# Editing a nanobody against a bacterial prolyl isomerase

The target is a bacterial peptidyl-prolyl cis-trans isomerase, an enzyme that speeds rotation about the peptide bond preceding proline.

Target sequence: MPAITTDSGLKYEDLTEGAGDEATKGANVVVHYTGWLTDGQKFDSSKDRNEPFSFPLGAGHVIRGWDEGVQGMKVGGVRKLTIPPELGYGVRGAGGVIPPNATLVFEVELLGI

Starting nanobody (VHH): EVQLLESGGGLVQPGGSLRLSCAASGRSISTYTVGWFRQAPGKGREFVATIGLSGSNTYYGDSVKGRFTISRDNSKNTAYLQMNSLRAEDTAVYYCAASKHVIAISFSESNVHYWGQGTQVTVSS

Predicted starting complex, target first:
Amino acid sequence: MPAITTDSGLKYEDLTEGAGDEATKGANVVVHYTGWLTDGQKFDSSKDRNEPFSFPLGAGHVIRGWDEGVQGMKVGGVRKLTIPPELGYGVRGAGGVIPPNATLVFEVELLGI
Amino acid sequence: EVQLLESGGGLVQPGGSLRLSCAASGRSISTYTVGWFRQAPGKGREFVATIGLSGSNTYYGDSVKGRFTISRDNSKNTAYLQMNSLRAEDTAVYYCAASKHVIAISFSESNVHYWGQGTQVTVSS
Repeated sequence: MPAITTDSGLKYEDLTEGAGDEATKGANVVVHYTGWLTDGQKFDSSKDRNEPFSFPLGAGHVIRGWDEGVQGMKVGGVRKLTIPPELGYGVRGAGGVIPPNATLVFEVELLGI
Repeated sequence: EVQLLESGGGLVQPGGSLRLSCAASGRSISTYTVGWFRQAPGKGREFVATIGLSGSNTYYGDSVKGRFTISRDNSKNTAYLQMNSLRAEDTAVYYCAASKHVIAISFSESNVHYWGQGTQVTVSS
């Protein structure tokens, strides 16, 4: 399953293709995720908290790389997202968690819709 | 890990303004997406506003858009809700909320990790 780079600069790779329903704009999706910086430093994981994360897809409730990158996933799937700064936290970063101009790497598991 | 303490509530006339503060302790607020919820008597908790880690991403509930402004000052470890043009239907207990989900710019009640104890806002002539 080769990595794809979209017109926005988002890269994604399906590590596992799901067999369930497809996540589309407007769906309330439930995921597990882990996020890293490009040097391998983990900055967040819902799995470490044993607490799935839910959000309305495509509604601007998450960083833009997620609103684009989660669309098209099927339930049971795992997708790797490589998110350039423009689709994440940009030149400002996020207060000691995300440095300026950071590319973010996520593995996202779609648990349900 | 983080404790949230609201202040600035009180009694105000319709058309008035209040500024709520949410002071954080235990950890820096800079690592959390922060929001405000409110609960009127006999009703469920309603989303009011959120502000992302950088301070530039804000999201407002439809009932308050244009009247309320959320802000944050990470150097003071505090978030604020400026409430203008207050109406009787804004009467509620206002809760500060924080979420650990770094990618969240906005969040629902189910994604809240830390709640404040609430501050009463009463809009009455």

The starting design does not settle into a reliable position on the target. All structures and effects on binding described here are computed, not measured. Residues are numbered sequentially along each chain, without an antibody numbering scheme.

## L53A

Shortening Leu53 in the nanobody's CDR2 to alanine is predicted to be deleterious. Neither version docks convincingly, so the comparison is uncertain and no contact explains it. The starting design stays.

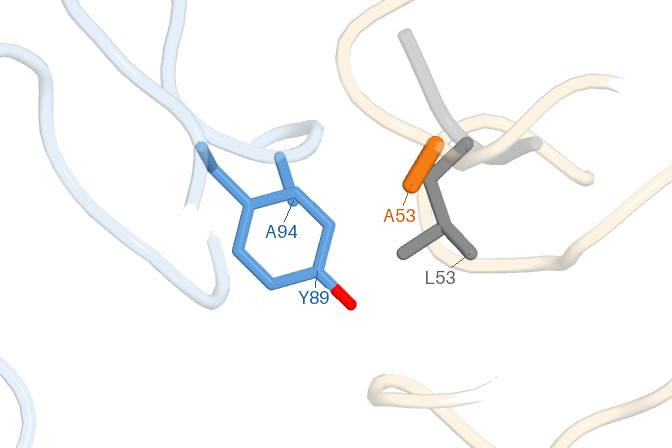
L53A near target Tyr89 and Ala94, with the old side chain in gray, the new one in orange and target residues in blue. In every panel, a dashed line is a polar contact in that particular model; the text follows the consensus of the predictions, so the two can differ.

## L53A, G55P, V102L and S106Y

Combining L53A with G55P in CDR2 and V102L and S106Y in CDR3 is expected to help. The nanobody now takes a defined position. Leu102 rests against the target's Phe43, Asp44 and Ile98, and its backbone hydrogen-bonds to target Asp44 and Tyr89. The new Tyr106 lies against target His61, and their backbones pair. In CDR2, Ala53 only grazes target Ala94 and Gly95, while Pro55 makes no lasting contact.

The larger CDR3 side chains may anchor the loop, though no edit can be credited alone. All four are carried forward as the best design so far.

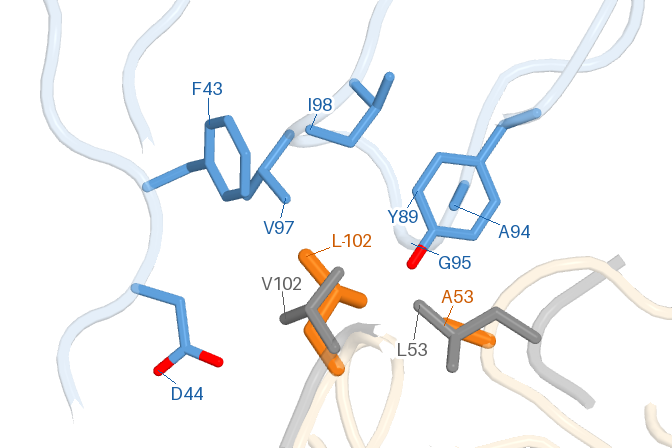
V102L and L53A with target Phe43, Asp44, Tyr89, Ala94, Gly95 and Ile98.

## H113D

H113D, near the end of CDR3, is predicted to be strongly damaging. The nanobody's His113 lies against target Glu51 and hydrogen-bonds to it, whereas the mutant cannot be placed reliably. Aspartate would bring one negative charge toward another, a likely cause. His113 stays.

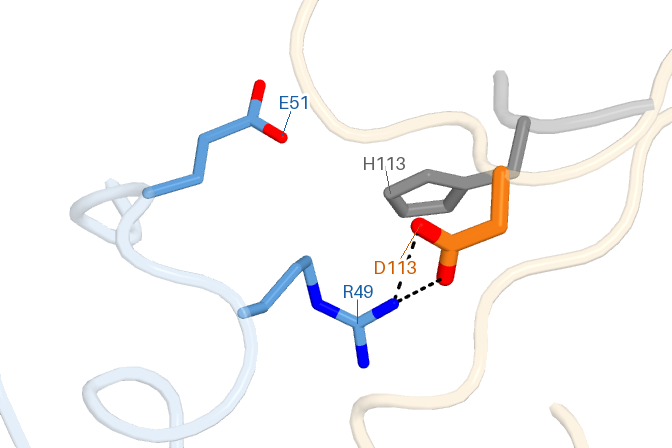
H113D beside target Arg49 and Glu51.

## I103Q and A104H

This pair of CDR3 edits is expected to hurt badly. The nanobody's Ile103 fills a hydrophobic pocket formed by target Tyr33, Phe53, Ile63, Trp66 and Phe106, and pairs its backbone with that of Ile63. Next door, Ala104 sits against target Phe53.

The mutant loses its defined position. Burying a polar glutamine, crowding the site with histidine, or both could be responsible. Neither edit is kept.

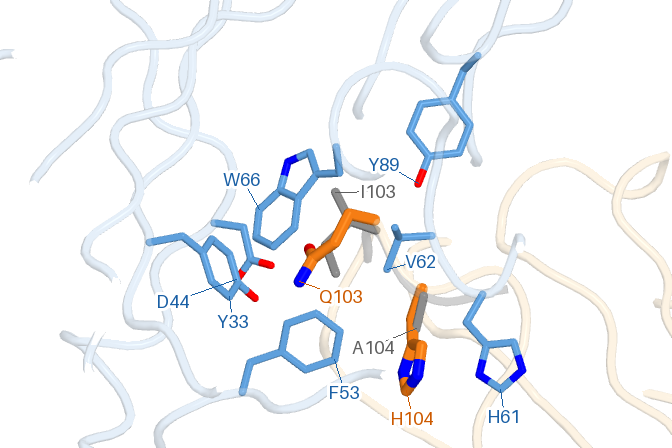
I103Q and A104H among target Tyr33, Phe53, His61, Trp66 and Tyr89.

## I103P

Proline at nanobody position 103 is also predicted to be highly deleterious. The pocket contacts of Ile103 give way to an uncertain placement. Proline is nonpolar, but its ring reaches less far and constrains a backbone that pairs with target Ile63. The pocket probably needs the right shape as well as hydrophobicity, and isoleucine remains.

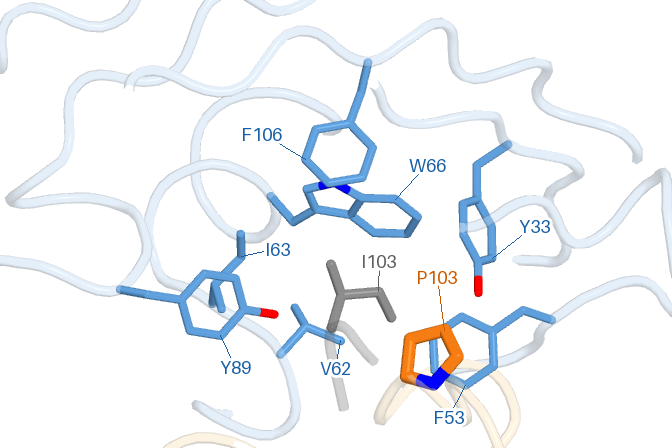
I103P laid onto the earlier design's pose, with target Tyr33, Phe53, Ile63, Trp66 and Phe106.

## I105D

I105D in CDR3 is expected to hurt severely. The nanobody's Ile105 leans on His61 and Val62 in a target loop, with a backbone hydrogen bond to His61. With aspartate, no dependable complex emerges. A charged group likely pays too much to shed water against this surface, and the edit is dropped.

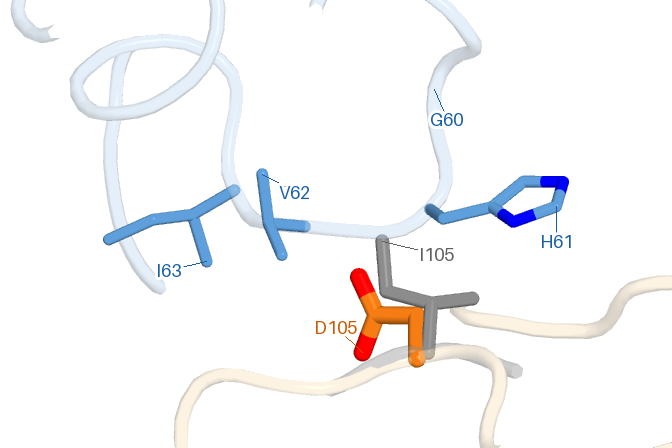
I105D beside target Gly60, His61, Val62 and Ile63.

## N111Q

Lengthening the nanobody's Asn111 to glutamine is predicted to be strongly beneficial. Asparagine only brushes Phe53 and Ser54 on a target strand, while glutamine hydrogen-bonds to the backbone of that serine. The extra methylene apparently brings the same amide group within reach. This mutant becomes the best design so far.

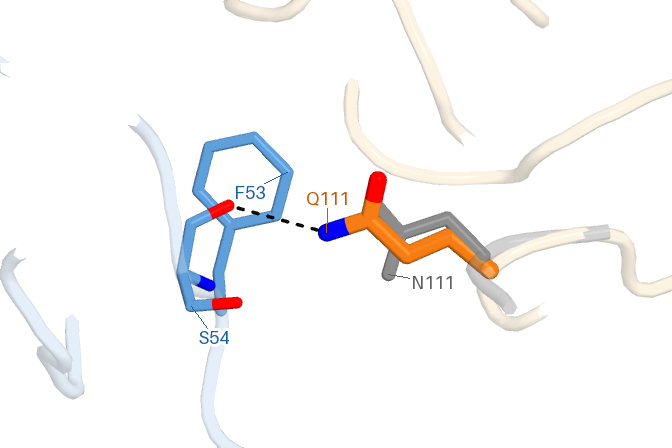
N111Q next to target Phe53 and Ser54.

## S56D and N57L

Together, these CDR2 edits are predicted to be advantageous. The nanobody's Ser56 has no stable partner, but Asp56 forms a salt bridge with target Arg92. At the next position, asparagine skims target Ile63 and Tyr89, whereas leucine settles against Tyr89. Both charge pairing and nonpolar contact are plausible contributors, and both edits are carried forward.

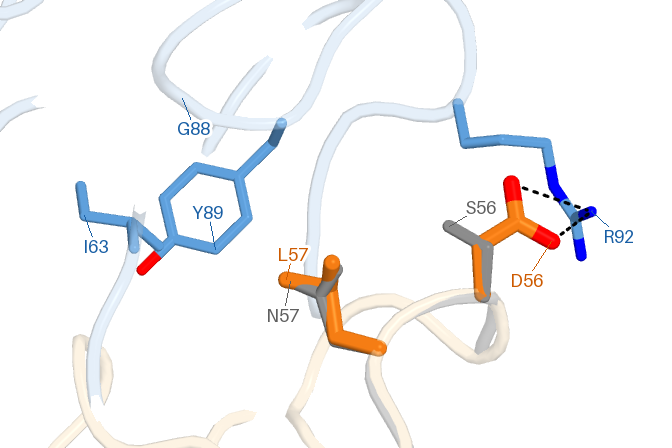
N57L and S56D with target Ile63, Gly88, Tyr89 and Arg92.

## L57M and Y59N

Making these two edits in CDR2 is expected to hurt. Met57 keeps leucine's contact with target Tyr89 and adds one with Ile63. However, the nanobody's Tyr59 lies against target His61 and hydrogen-bonds to it, while Asn59 only skirts target Gly60 and His61. Losing that contact may outweigh anything methionine adds, though the effects are not separated. Both edits are discarded.

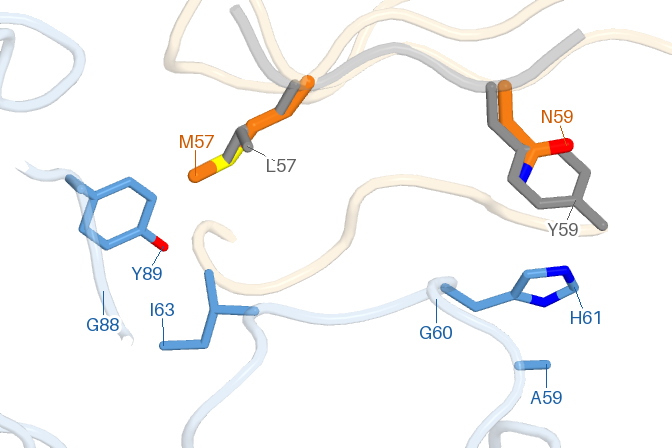
L57M and Y59N near target Gly60, His61, Ile63 and Tyr89.

## K100R

K100R in CDR3 is predicted to be neutral. Lysine and arginine both lie along target Arg49, but arginine puts its positive charge close to the target's. Elsewhere, the nanobody's Tyr59 gains contact with target Gly60, and its His101 with target Glu51. These gains may offset some repulsion. Lys100 is retained.

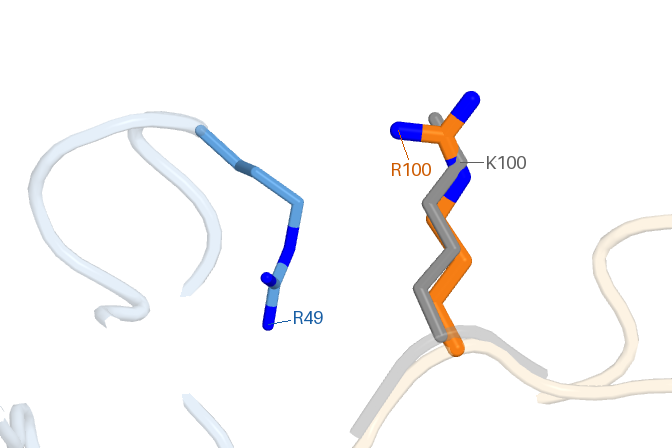
K100R alongside target Arg49.

## S99I

Replacing Ser99 of CDR3 with isoleucine is predicted to be beneficial. Serine has no persistent target contact, and isoleucine reaches target Phe53 only lightly, but the neighbors change. The nanobody's Lys100 trades its packing against target Arg49 for a backbone hydrogen bond to it. His101 gains a hydrogen bond to target Glu51, and Leu102 now rests against target Tyr89.

The branched side chain may therefore act indirectly, by shaping the loop. This mutant is now the best design so far.

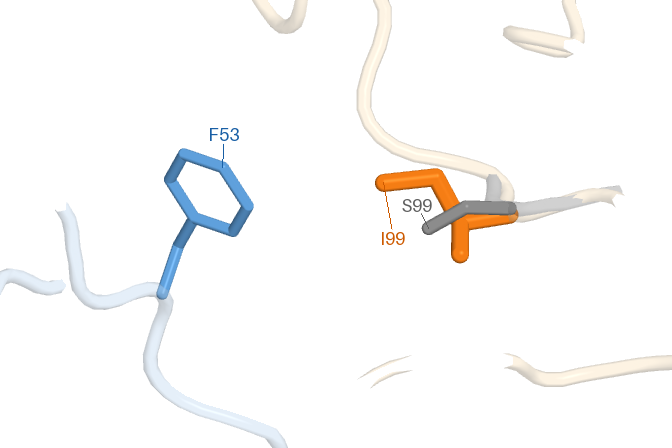
S99I near target Phe53.

## A53L and I103V

Restoring Leu53 in CDR2 while trimming Ile103 to valine is predicted to be deleterious. By this stage, the nanobody's Ala53 pairs its backbone with target Gly95. Leucine gives up that bond and contacts target Tyr89 and Ala94. Val103 keeps the backbone bonds and most pocket contacts of isoleucine but no longer reaches target Tyr33.

Also lost are the contacts of nanobody Thr31 with target Gly95 and of Leu102 with target Tyr89, along with the hydrogen bond from nanobody Ser54 to target Gly93. A displaced CDR2 or an underfilled pocket could each contribute. Neither edit is kept.

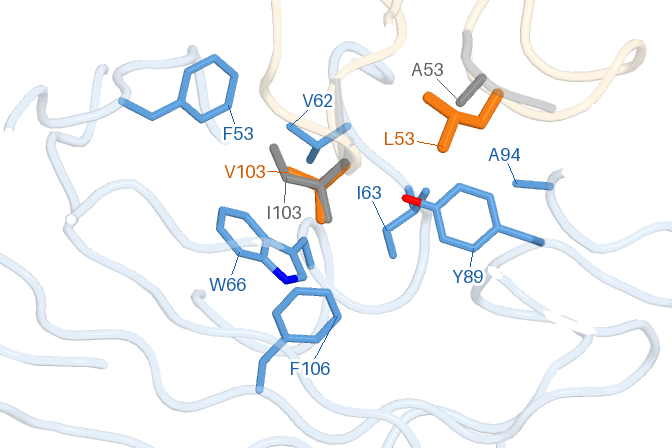
I103V and A53L with target Phe53, Ile63, Trp66, Tyr89, Ala94 and Phe106.

## L57W, K100Y, L102V and Y106F

This four-edit mutant is predicted to be very damaging. Trp57 adds target Gly88 to the Tyr89 contact, and Tyr100 keeps its backbone bond to target Arg49 while also lying against it. Phe106 meets target His61 just as tyrosine does. Val102 retains its backbone bonds but loses leucine's packing against target Tyr89 and Ile98, and the nanobody's Ser54 again lets go of target Gly93.

The shorter side chain at position 102 is a reasonable suspect, but it is not tested alone. The whole set is discarded.

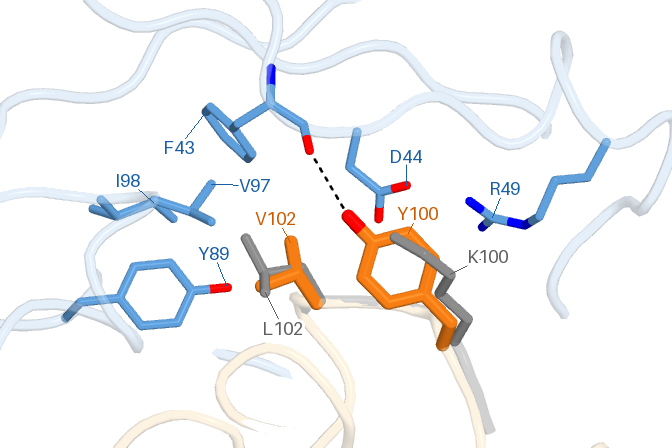
L102V and K100Y with target Phe43, Asp44, Arg49, Tyr89 and Ile98.

## L102W and Q111Y

These two CDR3 edits are expected to hurt greatly. Leu102 fits among target Phe43, Asp44, Tyr89 and Ile98, and Gln111 bonds to the backbone of target Ser54. With both replaced by aromatics, the nanobody has no clear docking position. Tryptophan may be too bulky, or tyrosine unable to stand in for the flexible amide. Leucine and glutamine stay.

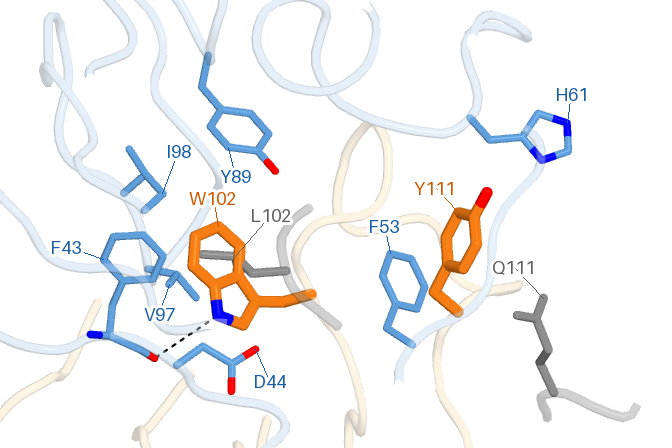
L102W and Q111Y among target Phe43, Asp44, Phe53, Tyr89 and Ile98.

## Y59I

Y59I in CDR2 is predicted to be tolerated, with no clear gain or loss. Isoleucine lacks tyrosine's hydrogen bond to target His61 but still rests against that residue. Given the lighter touch of asparagine earlier, packing seems to matter more here than the bond. Tyr59 remains.

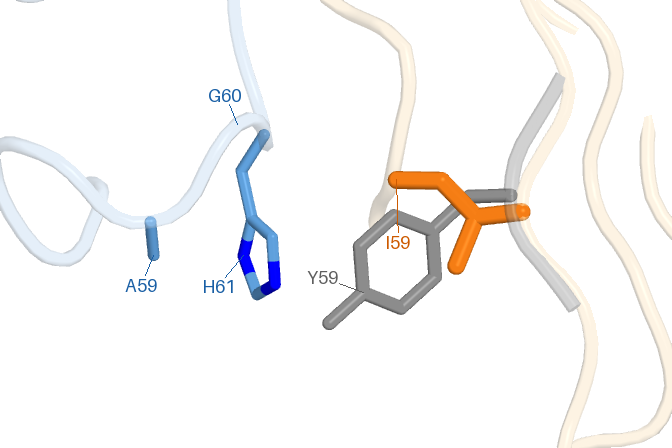
Y59I beside target Ala59, Gly60 and His61.

## I105L

Exchanging the nanobody's Ile105 for its isomer leucine is predicted to be deleterious. Leucine preserves the backbone bond to target His61 and the contacts with His61 and Val62, and it even reaches target Ile63. The contacts therefore do not explain the result. Isoleucine's branching near the backbone may suit the loop better, and the edit is dropped.

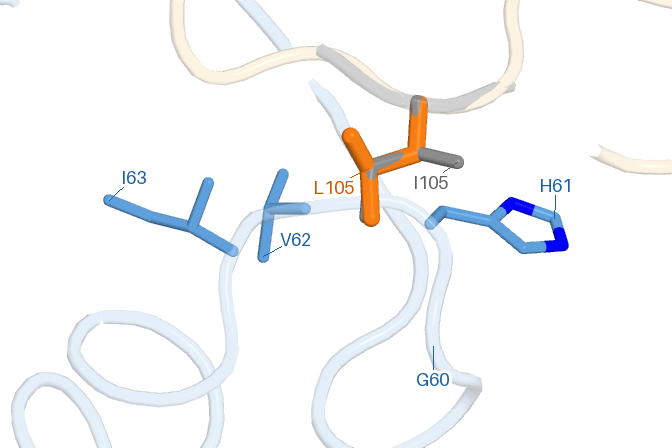
I105L with target Gly60, His61, Val62 and Ile63.

## The resulting design

The best design overall is the one completed by S99I. It carries L53A, G55P, S56D, N57L, S99I, V102L, S106Y and N111Q. It has a confidently modelled interface and is predicted to bind far better than the start.

Final sequence: EVQLLESGGGLVQPGGSLRLSCAASGRSISTYTVGWFRQAPGKGREFVATIGASPDLTYYGDSVKGRFTISRDNSKNTAYLQMNSLRAEDTAVYYCAAIKHLIAIYFSESQVHYWGQGTQVTVSS

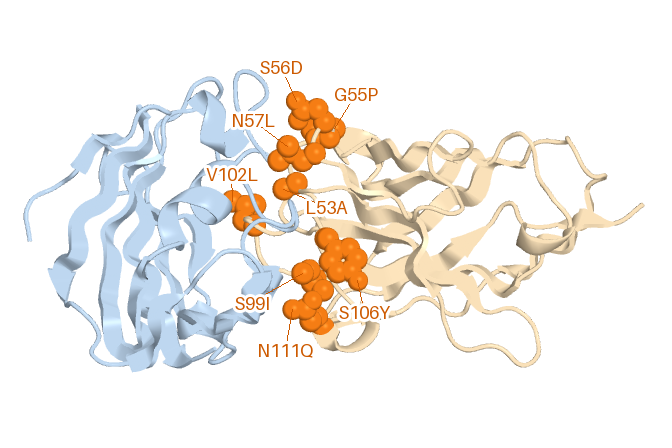
The final complex, with the target in pale blue, the nanobody in pale orange and side chains that differ from the start as orange spheres.

## What this target wants from a binder

The predictions favor a CDR3 with a hydrophobic center, held by backbone hydrogen bonds. The nanobody's Ile103 fills the aromatic pocket around target Trp66, Leu102 fits between target Phe43, Tyr89 and Ile98, and Ala104 rests on target Phe53. Ile105 and Tyr106 follow the target's His61 loop, and Ile99 appears to support the arrangement indirectly.

At the rim, they favor polar side chains with enough reach: Gln111 for the backbone of target Ser54, and His101 and His113 for target Glu51. In CDR2, the favored combination has small Ala53 by target Gly95, Leu57 on target Tyr89, and tyrosine or isoleucine at position 59 against target His61. Asp56 is retained, but its salt bridge is not a steady feature of the final model, where Pro55 lies against target Arg92.

The predictions argue against aspartate at nanobody positions 105 and 113, proline at 103, and even leucine at 105. Mutants that shrink or enlarge Leu102, or put glutamine or valine at 103, are also expected to bind less well, though those edits appear only in combinations.